Biochemist: The target is a DUF1876 domain-containing protein.

Target sequence: METKNWTIDIQITEDDTDSNTLARAVLTSPDGKRHESVGLARRNPSDRPVPQIGDELAAGRALMDLADKLIGEAAEDVAQFSGTAH

Starting minibinder: SEIDAYFAKLDELYEKLKKEFEANGGKSDSDEMLRLGREFMRVFAEAFGLLIRLLANASSPEEQLETLNNMRRAIHAYQRMDRDFEAVYPVPR

Predicted complex (target, then binder):
Amino acid sequence: METKNWTIDIQITEDDTDSNTLARAVLTSPDGKRHESVGLARRNPSDRPVPQIGDELAAGRALMDLADKLIGEAAEDVAQFSGTAH
Amino acid sequence: SEIDAYFAKLDELYEKLKKEFEANGGKSDSDEMLRLGREFMRVFAEAFGLLIRLLANASSPEEQLETLNNMRRAIHAYQRMDRDFEAVYPVPR
């Protein structure tokens, strides 16, 4: 049995008015391969700031984008190892 | 196929969201937008659950590839809905 550990680091940046939130997710595997993604969330500037909502939405969008990239990599690998690619 | 039916439903909900969004002045805060968005997410979750089961039971590279591509298609449908109908997120009142 083999266990592998992957790490996702999420850095969240909120602008001065806390109306825009950027999340940058970086997945690192033990072999050094990296996948990066970003997610954005915007608050209506006239609403009171609730920073955790923006943080959660931005991070969720970054993670969804990362999932898409990983599934894309898996599809490419299946095609390559099934002999459908040169 | 069952997955094709899920994608057809996602497309239908997307078009309903688009019509409501336009009728609501390009804003996503109406009760109908929220209702349609919740229904979209329910259908998406069911479709993705089916795809996970299909991937677990796939017996050939062709089945695996088809299922992986459909998982991406579902993710892209969600991302399109999220992008097109979310200008700013609401704060609970």

All structures and outcomes here come from prediction, not measurement.

What comes of L68→W in binder helix 3, where leucine rests against target I71, A74 and A75?

Structural biologist: The calculation strongly disfavors it relative to the start. It yields no reliable pose, so I can only infer that tryptophan is too bulky to sit against the target helix.

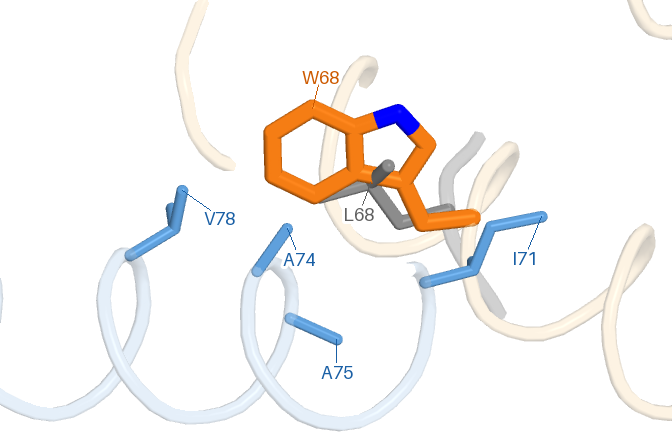
Binder L68→W, with the old side chain gray, the new one orange, and target I71, A74, A75 and V78 blue. The close-ups each come from a single predicted structure, whose polar contacts are dashed; the text goes by what most predictions agree on, which may be fewer bonds.

Biochemist: On the same helix, binder Q79 lies against target M64. How does Q79→D fare?

Structural biologist: It is disfavored, and this variant cannot be placed confidently either. A short, charged side chain is probably a poor neighbor for methionine.

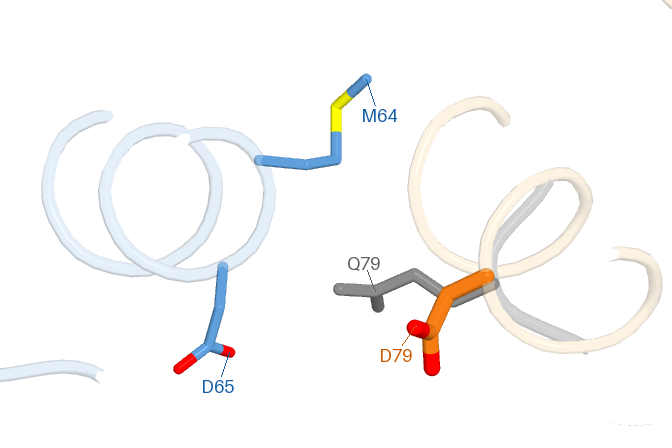
Binder Q79→D with target M64 and D65.

Biochemist: Binder P61, early in helix 3, touches target S82. What about P61→L?

Structural biologist: The calculation has no real preference, so proline stays. Leucine reaches target V78 and F81 as well as S82, while binder Y89 loses target A41. Touching more residues need not improve a design.

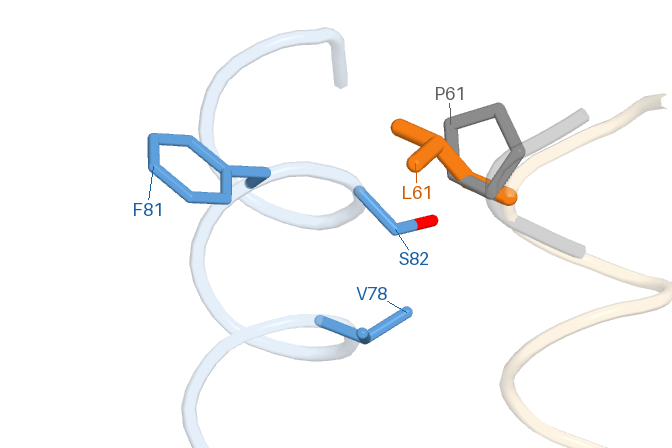
Binder P61→L with target V78, F81 and S82.

Biochemist: And H76→R, replacing a helix 3 histidine that touches and hydrogen-bonds to target D68?

Structural biologist: That comes out about even and is not kept. Arginine makes a salt bridge with the same aspartate, apparently trading one polar interaction for a comparable one.

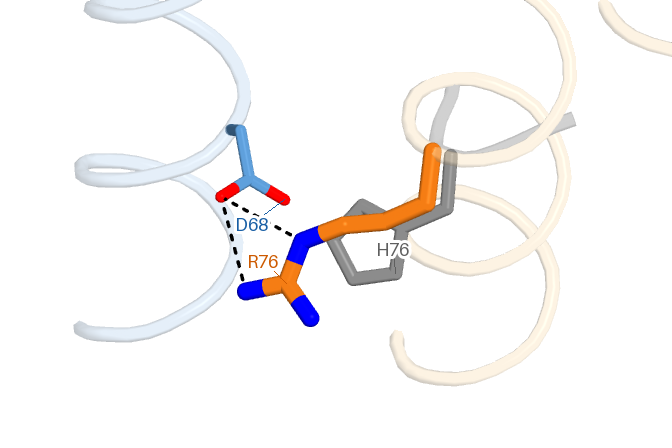
Binder H76→R with target D68.

Biochemist: Binder L65, also in helix 3, meets target A75. What does L65→I do?

Structural biologist: It makes little difference, and the start remains the running best. Isoleucine touches target V78 and A79 instead, suggesting that either hydrophobic side chain suits this patch.

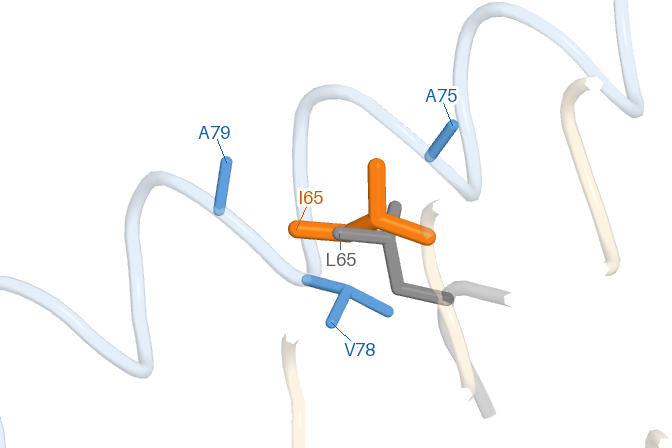
Binder L65→I with target A75, V78 and A79.

Biochemist: In the binder's tail loop, E86 forms a salt bridge with target R61. What happens with E86→F?

Structural biologist: The calculation strongly favors it, making this the running best. The salt bridge gives way to a hydrogen bond from the phenylalanine's backbone to target R61. That bond needs no aromatic ring, so the contacts hardly explain the gain; perhaps removing the acid lets the loop settle better.

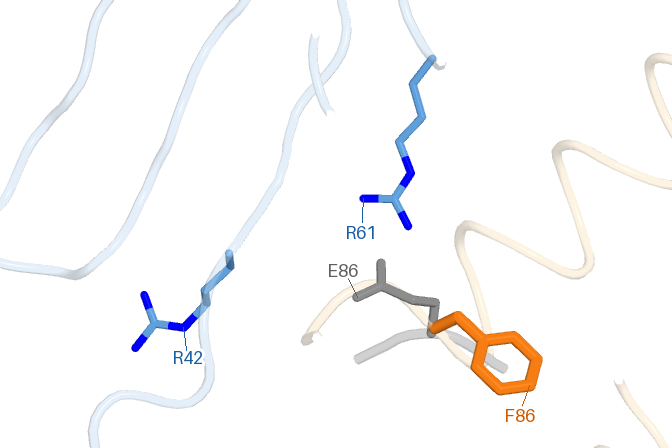
Binder E86→F with target R42 and R61.

Biochemist: With that carried forward, how about Q64→M in helix 3, where glutamine touches target V78?

Structural biologist: It is strongly disfavored. Methionine still meets that valine, but the binder repositions. Binder L34 gains target V50, and binder R38 gains target Q52 and a salt bridge to E56. Meanwhile, binder P61, L65 and R72 lose target S82, A75 and the D68 backbone, respectively. The gains seemingly cannot offset the disturbance to helix 3.

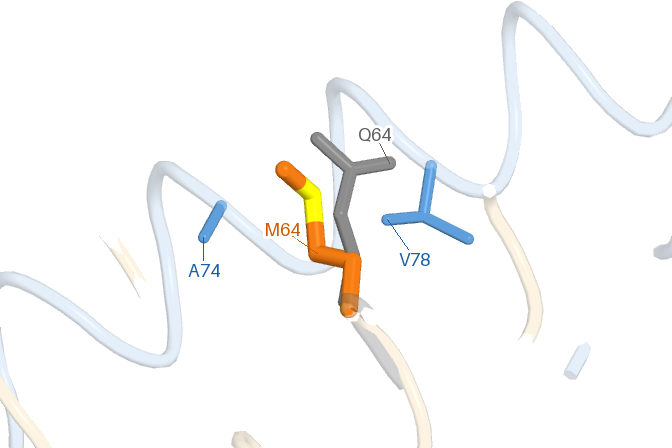
Binder Q64→M with target A74 and V78, the old binder overlaid on the new pose.

Biochemist: What if binder L65, beside target A75, takes on a charge through L65→E?

Structural biologist: The calculation disfavors that. Glutamate touches target A79 instead, and a carboxylate probably pays for shedding water against a nonpolar surface.

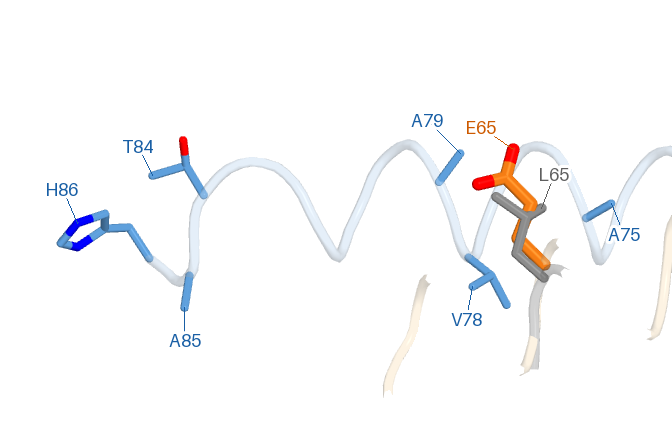
Binder L65→E with target A75, V78, A79, T84, A85 and H86.

Biochemist: The backbone of binder P92, in the tail, hydrogen-bonds to target R48. How does P92→V compare?

Structural biologist: It is heavily disfavored. Valine keeps no consistent contact with the target. Proline's ring restricts the backbone, which may hold it in position for that bond.

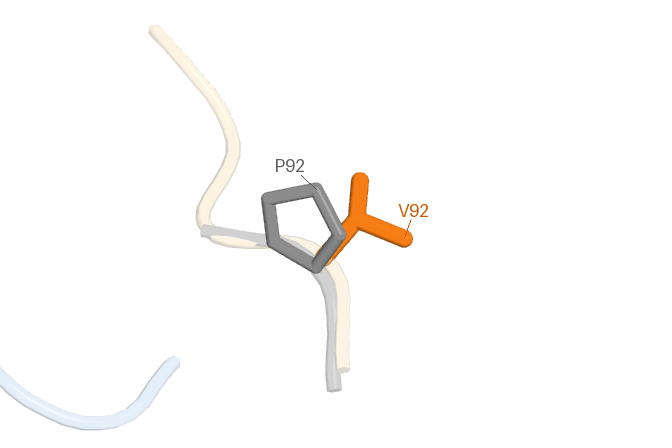
Binder P92→V, with no target residue near enough to draw.

Biochemist: Next door, binder V91 nestles among target R43, D47, R48 and V50, its backbone hydrogen-bonded to D47. What about V91→R?

Structural biologist: This swap is disfavored by a wide margin. Arginine touches only target D47, and binder Y89 and P92 lose their backbone bonds to target N44 and R48. A long, positive side chain likely fits badly between the target's arginines and unsettles its neighbors.

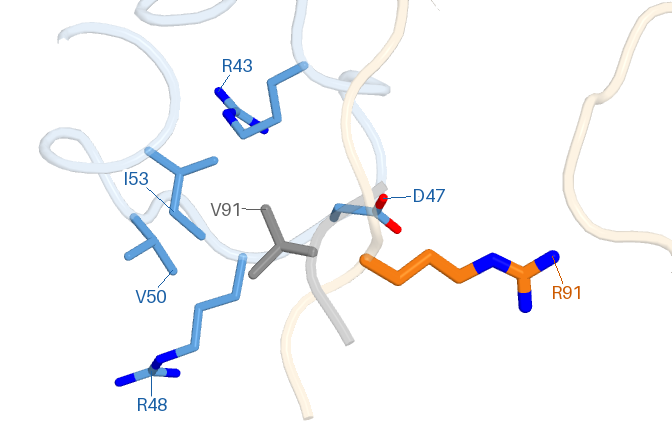
Binder V91→R with target R43, D47, R48, V50 and I53.

Biochemist: Binder Y89, also in the tail, contacts target A41, R42, R43, I53, G54 and L57. It pairs backbones with target R42 and N44 and hydrogen-bonds to the G54 backbone. What does Y89→D give?

Structural biologist: A strongly disfavored variant. Aspartate retains target R42 and L57 and adds a salt bridge to R61, but loses the rest. Binder F86 and V91 also lose their backbone bonds, and binder V88 leaves target R42. Tyrosine's ring probably anchors the loop between the target's strand and helix, a job the salt bridge cannot do.

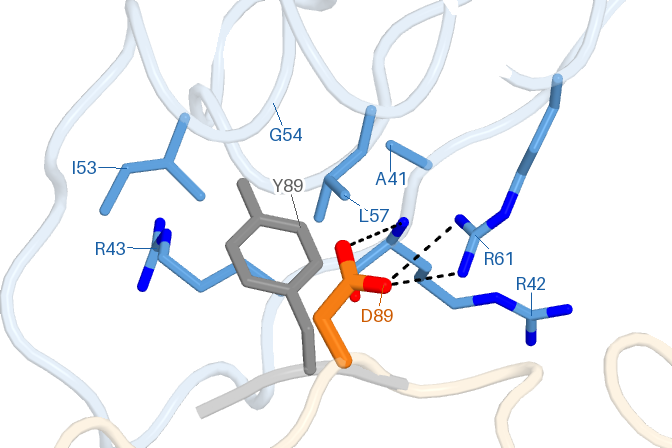
Binder Y89→D with target A41, R42, R43, I53, G54, L57 and R61.

Biochemist: In helix 3, binder R72 lies along target I71 and G72, forming a salt bridge with D68 and a hydrogen bond to its backbone. And R72→I?

Structural biologist: The calculation disfavors it. Isoleucine preserves the packing but neither polar link. Binder H76 also stops packing against target D68, though binder L68 gains target V78. Arginine's charged tip appears to matter here.

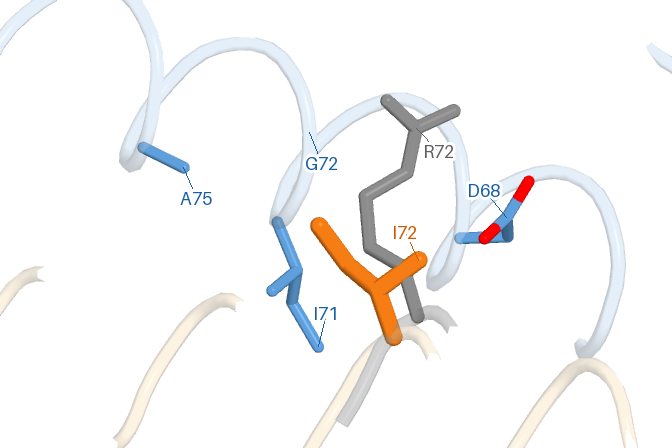
Binder R72→I with target D68, I71, G72 and A75.

Biochemist: Returning to binder P61, against target S82, how does P61→Q fare?

Structural biologist: It is disfavored, although glutamine still touches that serine and binder L68 picks up target V78. The contacts don't explain this. Since leucine is tolerated, the position may prefer nonpolar residues.

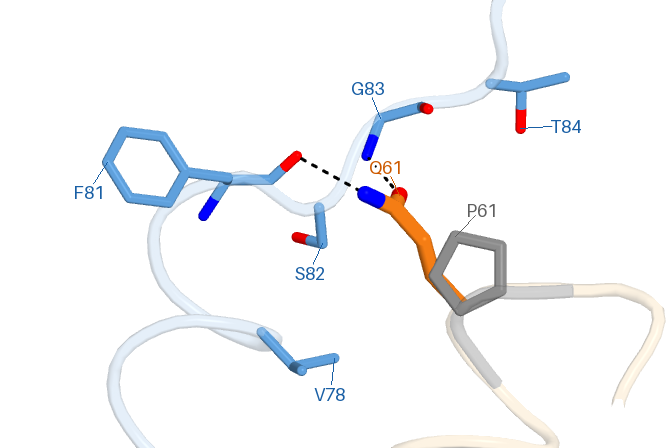
Binder P61→Q with target V78, F81, S82, G83 and T84.

Biochemist: What about L65→S, replacing the binder leucine that meets target A75?

Structural biologist: The calculation disfavors it sharply. Serine hydrogen-bonds to the backbone of target A75 instead of packing there. With isoleucine tolerated and glutamate disfavored, hydrophobic bulk looks like the requirement.

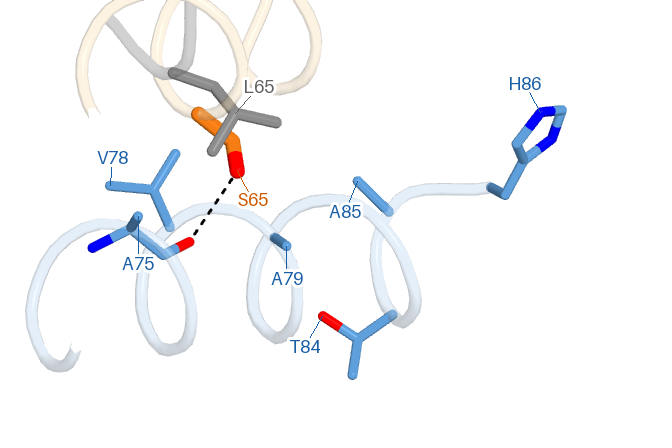
Binder L65→S with target A75, V78, A79, T84, A85 and H86.

Biochemist: Binder F86 bonds through its backbone to target R61. What follows from F86→D?

Structural biologist: That variant is strongly disfavored. Aspartate restores a salt bridge to target R61, and binder V88 gains target R43. Both acids thus make the bridge yet fall far behind phenylalanine, suggesting that negative charge suits this loop position poorly.

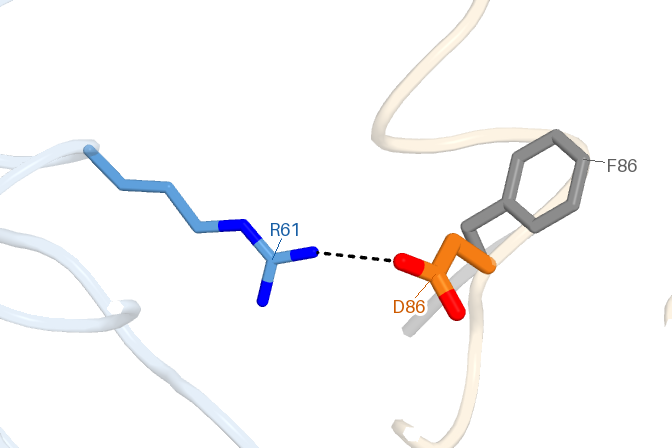
Binder F86→D with target R61.

Biochemist: Binder M71, in helix 3, only grazes target I71. How does M71→R do?

Structural biologist: It is heavily disfavored. Arginine rests against that isoleucine, while binder R72 loses its bond to the target D68 backbone. Placing a charge against a hydrophobic residue is the likely cost.

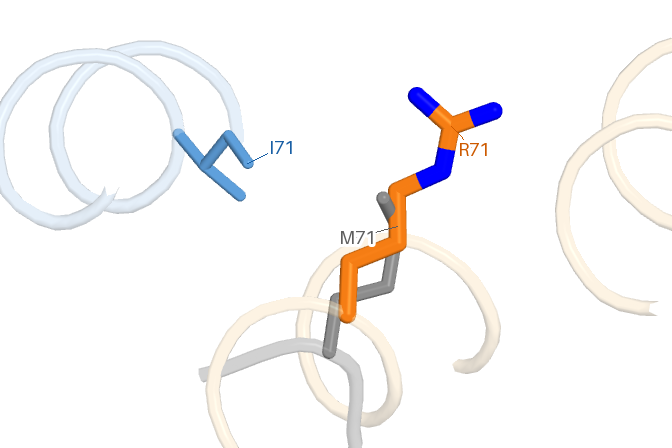
Binder M71→R with target I71.

Biochemist: Binder M41, in helix 2, has no persistent target contact. What about M41→R?

Structural biologist: The calculation favors it, and it becomes the running best. Arginine has no regular partner on the target either, so contacts offer no explanation. An indirect effect on the binder's fold or charge is possible.

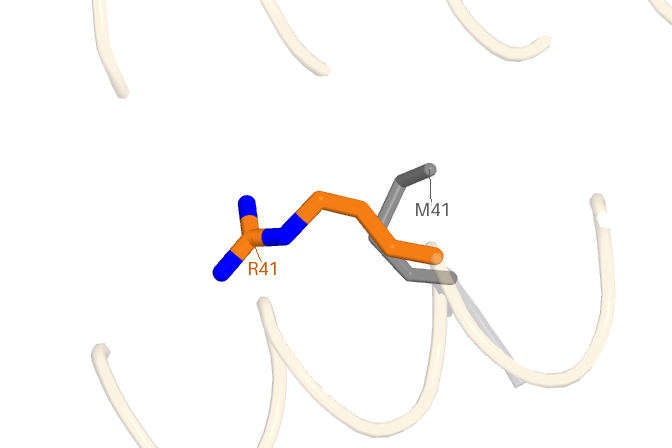
Binder M41→R, with no target residue near enough to draw.

Biochemist: Which design is best overall?

Structural biologist: The one carrying E86→F and M41→R. It is strongly favored over the start, and its interface is predicted with confidence.

Final sequence: SEIDAYFAKLDELYEKLKKEFEANGGKSDSDEMLRLGREFRRVFAEAFGLLIRLLANASSPEEQLETLNNMRRAIHAYQRMDRDFFAVYPVPR

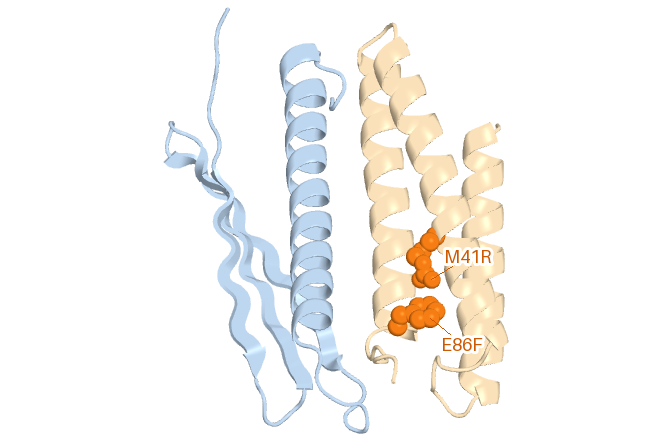
The final complex, with the target pale blue, the binder pale orange, and side chains changed from the start as orange spheres.

Biochemist: So what does this target want from a binder?

Structural biologist: The predictions favor a helix and a tail working together. Along binder helix 3, they favor nonpolar residues at 61, 65, 68 and 71, facing the target helix from I71 to S82. Target D68 calls for polar partners: arginine at binder 72, and histidine or arginine at 76. Binder Q64 and Q79 are worth retaining. Binder I75 and Y78 cover target M64, and binder D82 pairs with target R61, though no swap tests those three.

In the binder's tail, the predictions favor phenylalanine over an acid at 86, tyrosine at 89, compact valine at 91 and proline at 92, all making backbone hydrogen bonds to the target. Outside the contact surface, they prefer arginine to methionine at binder 41.

The binder swaps they argue against are tryptophan at 68, methionine at 64, aspartate at 79, polar or charged replacements at 61, 65 and 71, and charges at 89 or 91, even when a new hydrogen bond or salt bridge appears.